# Nanobody substitutions at a helical site on a Pseudomonas short-chain dehydrogenase

A surface that mixes hydrocarbon with charge poses two problems for a binder: nonpolar side chains must be covered closely, while polar groups need partners to replace the water they lose. The site examined here, on a short-chain dehydrogenase from Pseudomonas, presented such a mixture across its helices and adjoining loops. All structures and effects described below were predicted computationally, and none was tested in the laboratory.

Target sequence: MSSHISMTHNEHSIPVLLVSSEAPLDVLHSSAASRFLAVTQMMESLASLDISSAKGADVQQLAHAAAMLLRDGCDVMDVLGRQIRLRV

Starting nanobody: EVQLVESGGGLVQAGGSLRLSCAASGFTFSEWLMYWYRQAPGKQRVVVASITSSGSALYSNSVKGRFTISRDNAKNTVYLQMNSLKPEDTAVYYCARFSAGYDYAGFHWGQGTQVTVSS

The predicted pose of the binder on its target:
């Protein structure tokens, strides 16, 4: 098993962004959870603001940031799930 | 290191005005969406206003029309002009930046500045 697993969205098939598969399970969990919490807080803030005057480009930038955080969180969760199955 | 330092808080009578400032360092300020939050005693921290890198501002319904967020990218500073203050505006006000980085995801907070509105 590789000690590092590539994230989903590496450009040019070059593995610049990696997840350590040998990290402790609680570190993998907290890393994924913090990304989900960050998106949750960002979305709760947006929901509490009056967005009637928001520019579409600004909303699109926020959606992109949220999507990247969620993808990164999912990639770490996949590593965590794999490691839980291996560390019996 | 990201640093956010709020100032301009104080004691003011209802109907009065205050201007808060937040000096930012440790990042390319002009590229980042900035927020003001507040936390009243015993309550959760809630968003008050946001301002995009291009200067587009959003407000919570509780402050819209009374508060104005602005930024000066040359001074790495975000402001909150608070007019027609009410006792329910009493809170610690926090400047914040949201980060989606791999080494940290979430809000960076300042230390806060106390605003007290007396009736």
């Amino acid at each position: 098993m590789s000690s590092h697993i590539s994230m989903t969205h590496n450009e040019h098939s070059i593995p610049v962004l990696l997840v350590s598969s040998e990290a402790p399970l609680d570190v993998l969990h907290s890393s994924a959870a913090s990304r989900f919490l960050a998106v949750t807080q960002m979305m709760e803030s947006l929901a509490s603001l009056d967005i009637s005057s928001a520019k579409g480009a600004d909303v699109q930038q926020l959606a992109h940031a949220a999507a990247m955080l969620l993808r990164d969180g999912c990639d770490v969760m996949d590593v965590l799930g794999r490691q839980i199955r291996l560390r019996v | 290191e990201v640093q956010l330092v709020e100032s301009g808080g104080g004691l003011v009578q209802a109907g009065g005005s205050l201007r808060l400032s937040c000096a930012a360092s440790g990042f390319t300020f002009s590229e980042w969406l900035m927020y003001w939050y507040r936390q009243a005693p015993g309550k959760q921290r809630v968003v008050v206003a946001s301002i995009t890198s291009s200067g587009s501002a959003l407000y919570s319904n509780s402050v819209k029309g009374r508060f104005t967020i602005s930024r000066d990218n040359a001074k790495n500073t975000v402001y909150l002009q608070m007019n027609s203050l009410k006792p329910e505006d009493t809170a610690v006000y926090y400047c914040a930046r949201f980060s989606a980085g791999y080494d940290y995801a979430g809000f960076h907070w300042g230390q806060g500045t106390q605003v007290t509105v007396s009736s």

Residues were numbered sequentially along each chain, without an antibody numbering scheme. In the starting model, the binder's CDR2 loop lay against the target from Leu49 to Asp58, while CDR3 reached target Leu17 and helical residues including Arg35, Met42 and Leu69. The framework contacted target Ser45, Leu49 and Asp50. Each candidate was made from, and compared with, the baseline, meaning the best design up to that point.

## CDR3 beside target Arg35 and Ala38

A105L gave a predicted loss. The binder's Ala105 had rested against target Arg35, and with leucine there the complex could not be modelled reliably. The branched side chain may have needed more room than the methyl group it replaced.

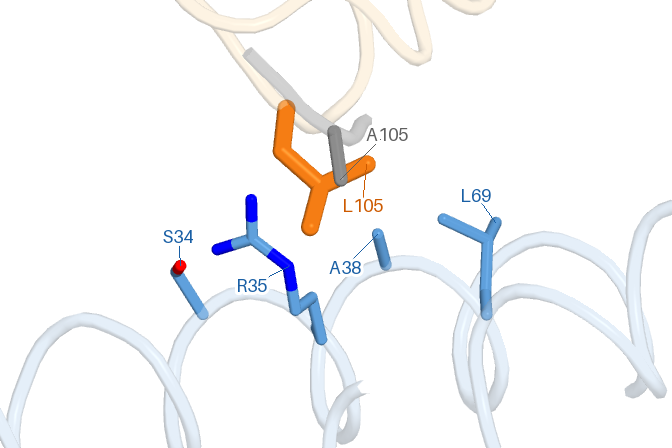
The A105L site with target Ser34, Arg35, Ala38 and Leu69, showing the old side chain in gray, the new one in orange and target residues in blue. Each close-up shows one of several predicted models, with close polar atoms joined by dashes; the text follows the consensus of the predictions, so the two can differ.

G106I was predicted to bind worse. Binder Gly106 had only grazed target Ala38, and the isoleucine candidate had no dependable binding geometry. Glycine fits tight spaces and permits unusual backbone angles, either of which might have mattered here.

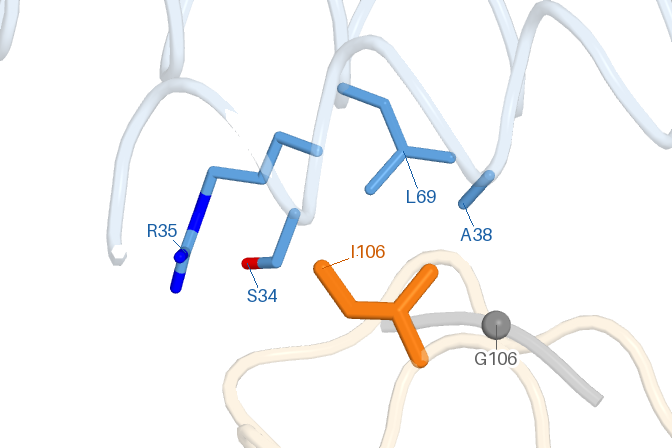
G106I with target Ser34, Arg35, Ala38 and Leu69.

## CDR2 at the target loop

L58V produced a large predicted loss. Binder Leu58 had nestled among target Leu49, Ile51 and Ala54, whereas the valine candidate could not be placed with confidence. Valine is also nonpolar but is one carbon shorter, suggesting that this patch required leucine's reach.

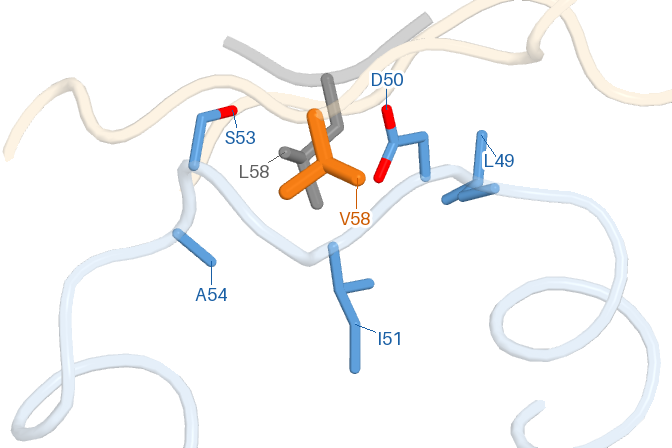
L58V beside target Leu49, Asp50, Ile51, Ser53 and Ala54.

## CDR3 along the helical face

D103I brought a predicted gain and became the baseline. Binder Asp103 had made no persistent contact, and isoleucine only brushed target Arg35. Elsewhere, binder Val47 gained packing against target Ser48, and binder Tyr102 formed a hydrogen bond to the backbone of target Leu18. The benefit may therefore have been indirect, since isoleucine's own contact explained little.

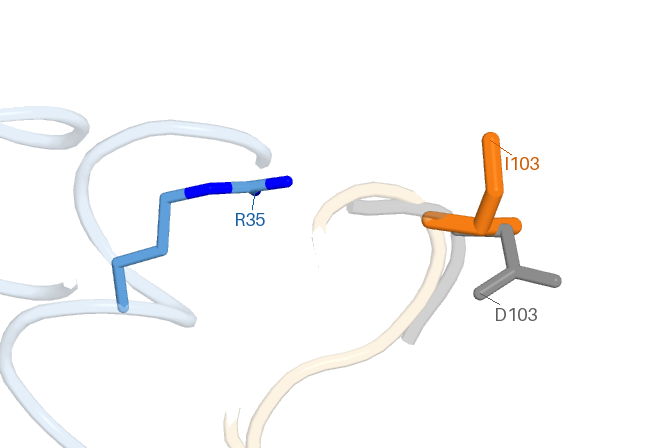
D103I next to target Arg35.

F107L left predicted binding essentially unchanged and was not retained. Like the binder's Phe107, leucine lay against target Gln41, and it added a backbone hydrogen bond to that residue. Binder Ser56 gained a bond to target Asp58, but binder Tyr102 and Ala105 lost their respective contacts with target Leu18 and Leu69. These changes may have offset one another.

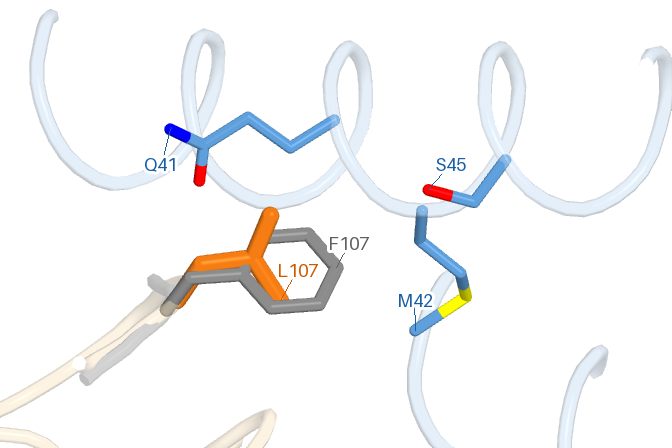
F107L with target Gln41, Met42 and Ser45.

With F107Q, the nanobody was predicted to bind far worse. The phenyl ring that had covered target Gln41 was gone, and no reliable arrangement emerged. Because leucine had been tolerated and the similarly sized but polar glutamine was not, the position appeared to need nonpolar bulk, though not necessarily a ring.

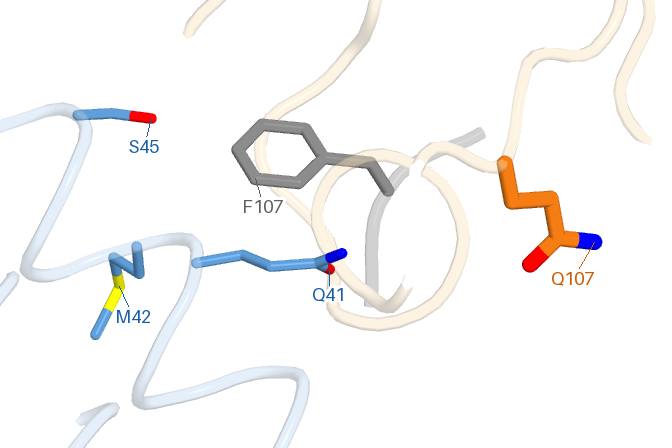
F107Q superimposed on the baseline's pose, with target Gln41, Met42 and Ser45.

G106Y led to a large predicted loss. Where binder Gly106 had lightly touched target Ala38, tyrosine left the binding mode uncertain. Together with the isoleucine result, this suggested that the loop had little room for a bulky side chain at this position.

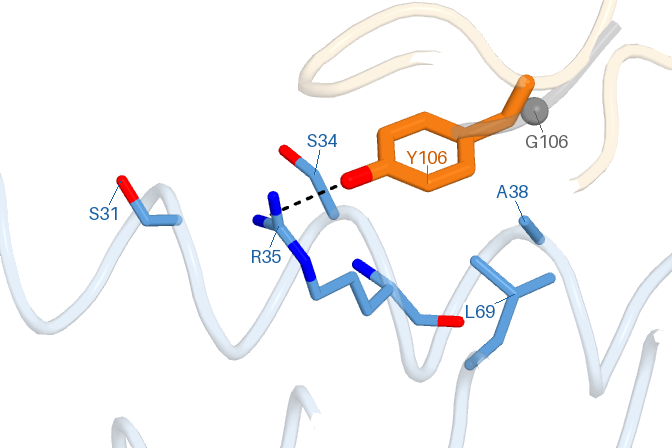
G106Y with target Ser31, Ser34, Arg35, Ala38 and Leu69.

## The CDR loops around target Asp58 and Asp72

S56A and Y102R together yielded a predicted gain, and both entered the baseline. Binder position 56 exchanged a hydrogen bond to target Lys55 for glancing contacts with target Ser53, Ala54 and Asp58. Binder Arg102 lost tyrosine's contacts with target Met7 and Leu18, kept the packing on Leu17 and the backbone bond to Arg35, and added a salt bridge to the negatively charged Asp72. New hydrogen bonds also joined binder Thr52 to target Asp58, and binder Ser53 and the Glu31 backbone to target Gln61, although two framework residues lost some packing. Neither substitution could be credited alone.

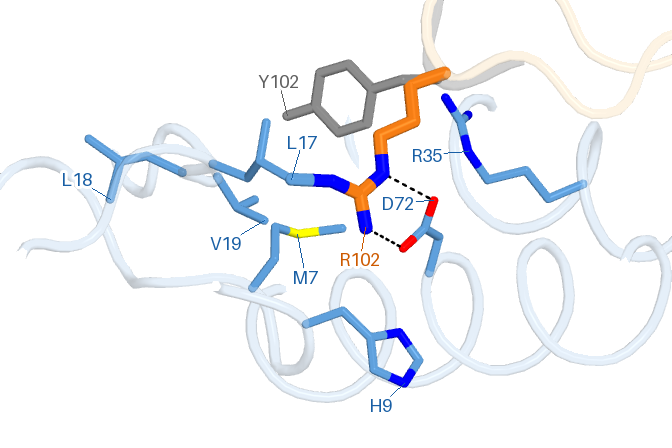
Y102R among target Met7, Leu17, Leu18, Arg35 and Asp72.

L33F was predicted to bind better and was carried forward. In the binder's CDR1, Leu33 had contacted only target Leu62, whereas phenylalanine spanned Asp58, Gln61 and Leu62. The broad ring probably covered this stretch of helix more fully, including the carbon portions of its polar side chains.

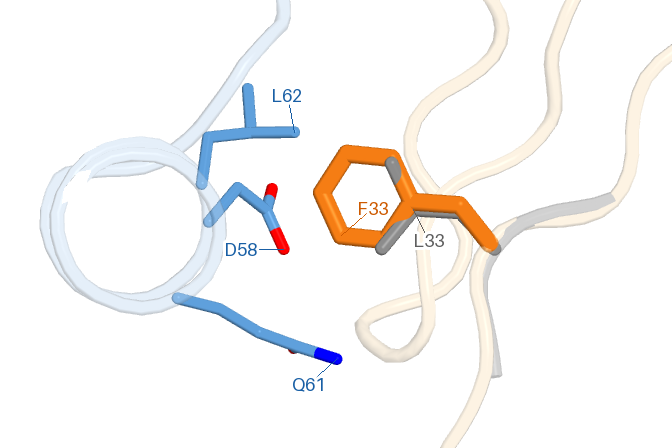
L33F with target Asp58, Gln61 and Leu62.

Combining S54L with G106E caused a large predicted loss. Binder Ser54 had formed a hydrogen bond with target Asp58, while leucine merely lay against Ala57 and Asp58. Binder Glu106 found no lasting partner in place of glycine's light contact with target Ala38, and other CDR3 contacts shifted, with Ala100 leaving target Ala65. Earlier results at position 106 made glutamate a plausible cause, but the pair did not isolate it.

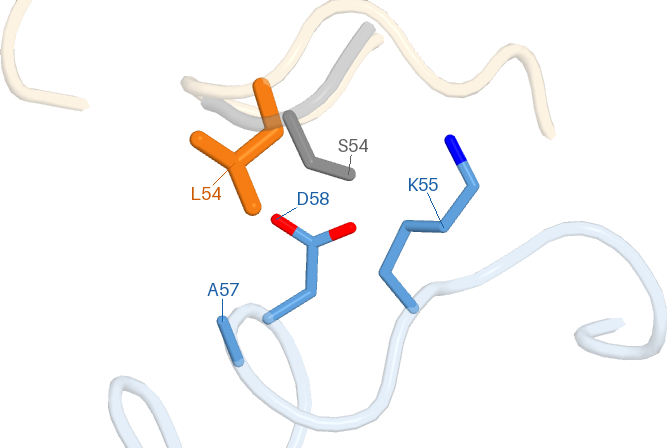
S54L near target Lys55, Ala57 and Asp58.

S54G made no appreciable difference to predicted binding, so the baseline stood. Glycine gave up the hydrogen bond from binder Ser54 to target Asp58 and kept only a marginal contact. That bond thus seemed dispensable, perhaps because binder Thr52 also engaged the same aspartate.

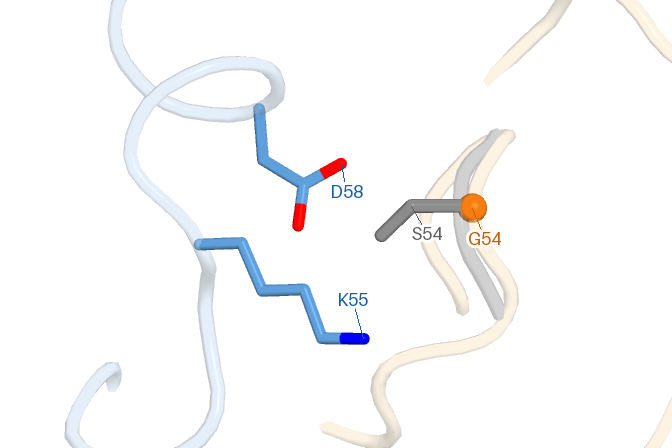
S54G near target Lys55 and Asp58.

Y59L was predicted to bind about as well as the baseline and was not adopted. With either residue, the binder's backbone at position 59 formed a hydrogen bond to the backbone of target Asp50. A contact between main chains can survive a change of side chain, which probably explained the tolerance.

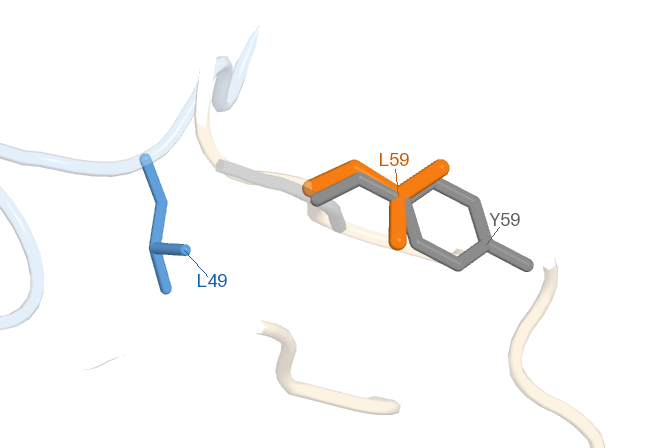
Y59L beside target Leu49.

The candidate carrying F33Y and A100F was predicted to bind far worse. Binder Tyr33 formed a hydrogen bond to target Asp58 but lost phenylalanine's packing, and the bonds from binder Glu31 and Thr52 to target Gln61 and Asp58 disappeared. Binder Phe100 extended alanine's contacts with target Ala65 and Leu69 to Met42, Leu62 and Ala66. Either the added hydroxyl or the larger CDR3 residue could have displaced neighboring groups, outweighing the wider nonpolar contact.

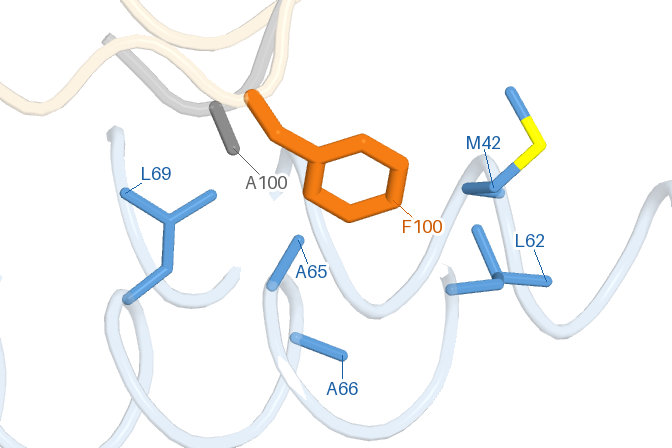
A100F among target Met42, Leu62, Ala65, Ala66 and Leu69.

## CDR3 between target Leu17 and Ala38

R102Y with I103D, which restored both starting residues, was roughly neutral for predicted binding. Binder Tyr102 retained the contact with target Leu17 and the backbone bond to Arg35 but lacked the salt bridge to Asp72. Neither residue at binder position 103 made a steady contact. Arg102 and Ile103 stayed in the baseline, although as a pair they appeared unnecessary once Phe33 and Ala56 were present.

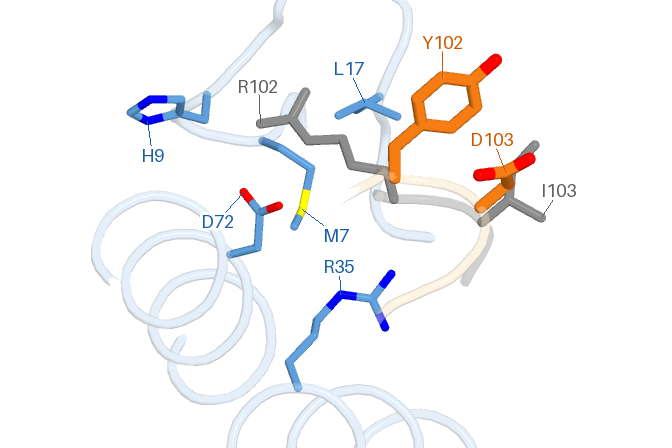
R102Y and I103D with target Met7, His9, Leu17, Arg35 and Asp72.

A predicted loss followed G106S. Serine skimmed target Ala38 much as glycine had, but the surrounding contacts changed: binder Ala100 left target Leu69, while binder Arg102 reached target Met68 and the Ile103 backbone bonded to target Arg35. That even a small side chain was unfavorable suggested that glycine helped to set the shape of CDR3.

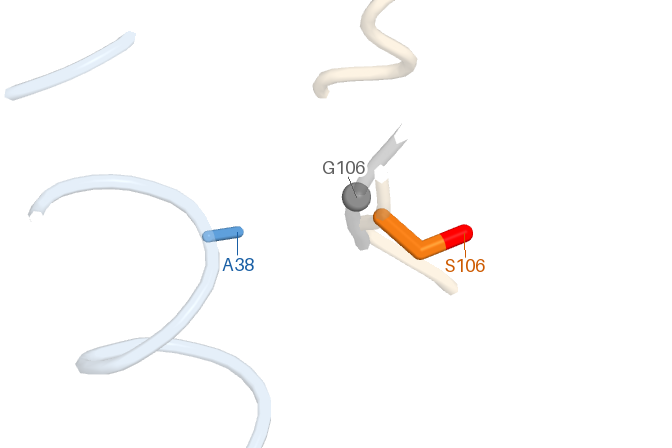
G106S next to target Ala38.

## CDR1 and CDR2 near target Gln61 and Leu62

S53H was predicted to bind worse. Binder Ser53 had formed a hydrogen bond with target Gln61; histidine kept such a bond, added another to target Asp58 and packed against Gln61. The contacts alone did not account for the loss, although burying a larger polar group might have carried a cost.

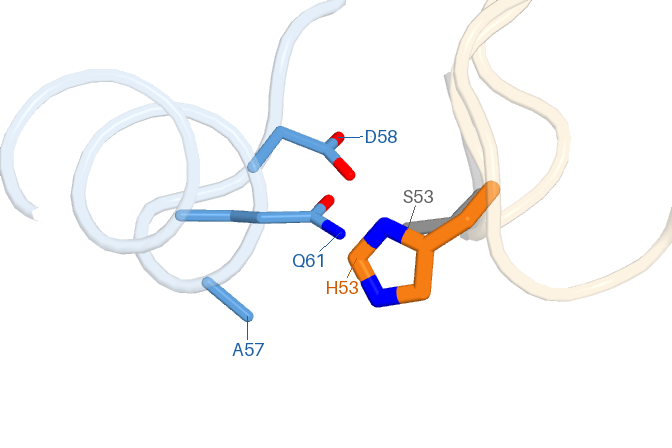
S53H with target Ala57, Asp58 and Gln61.

Pairing E31S with S53H also gave a predicted loss. Binder position 31 kept its backbone hydrogen bond to target Gln61. Histidine bonded to and lay against both target Asp58 and Gln61, where serine had engaged only Gln61, and binder Arg102 lost its packing on target Asp72. Since S53H alone had been unfavorable, histidine was the likelier cause, and E31S did not rescue it.

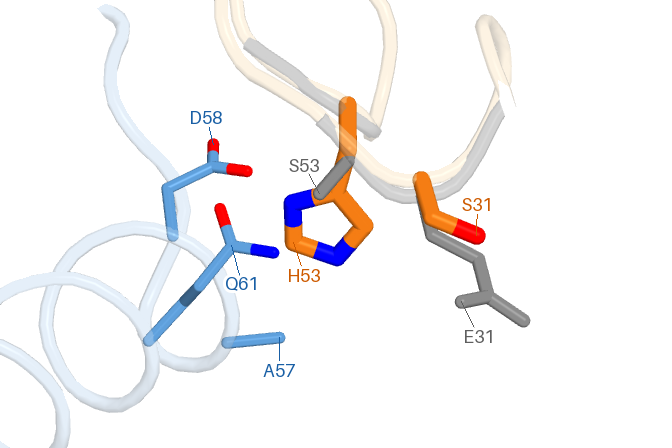
S53H and E31S with target Ala57, Asp58 and Gln61.

Y35V resulted in a predicted loss. Binder Tyr35 had made only light contact with target Leu46 and Leu62, and valine made none that persisted. In CDR3, Phe98 withdrew from target Ala38 and Leu69, and Ala100 from target Ala65, while Arg102 and Tyr104 gained contacts with target Met68 and Arg35. The tyrosine ring may have supported CDR3 against the helices despite touching little of the target itself.

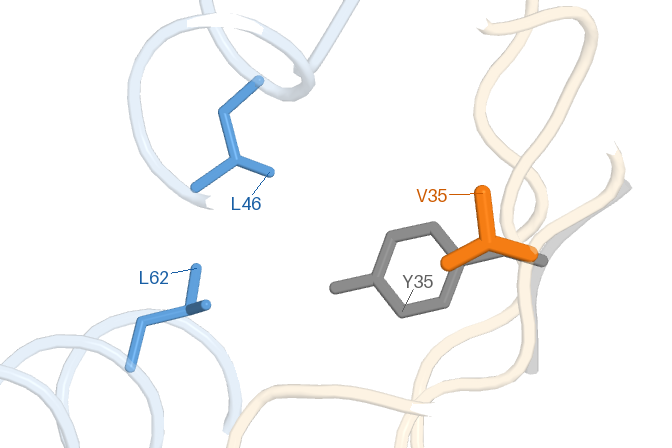
Y35V beside target Leu46 and Leu62.

## The interface as a whole

The best design carried L33F, S56A, Y102R and D103I. It was predicted to bind far better than the starting nanobody, and its interface was modelled with confidence.

Final nanobody: EVQLVESGGGLVQAGGSLRLSCAASGFTFSEWFMYWYRQAPGKQRVVVASITSSGAALYSNSVKGRFTISRDNAKNTVYLQMNSLKPEDTAVYYCARFSAGRIYAGFHWGQGTQVTVSS

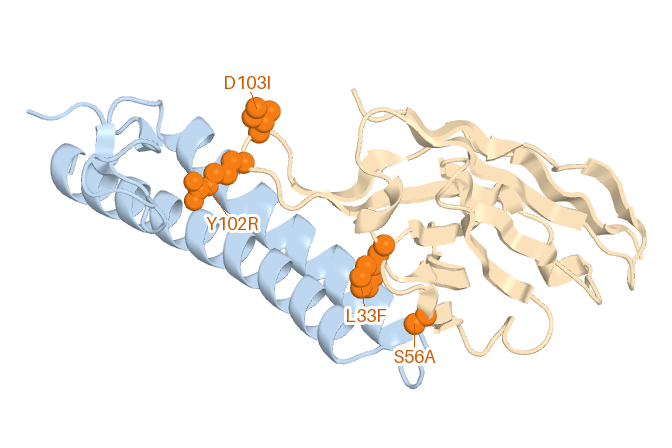
The whole final complex, with the target in pale blue, the binder in pale orange and the side chains that differ from the start as orange spheres.

The predictions favored nonpolar side chains sized to each patch. On the binder, these were phenylalanine at position 33 against target Asp58, Gln61 and Leu62, leucine at 58 against target Leu49, Ile51 and Ala54, and phenylalanine or leucine at 107 against target Gln41. Binder Phe98, Ala100 and Ala105 covered the surface around target Leu69, apparently helped by Tyr35 and Gly106.

Around this packing, the favored design used small hydroxyl residues, binder Thr52 and Ser53, to bond with target Asp58 and Gln61. Framework Tyr37, Val47 and Lys64 engaged target Ser45, Leu49 and Asp50, although, like binder Thr52 and Phe98, they were never varied. The binder tolerated glycine at 54 and leucine at 59, and its Arg102 salt bridge appeared compatible with the site but not essential.

The predictions disfavored shortening binder Leu58 or Tyr35 to valine, placing glutamine at 107, enlarging Ser53 or Ala105, and combining Tyr33 with Phe100. They argued most consistently for keeping glycine at 106, since every candidate with a side chain there was predicted to bind worse.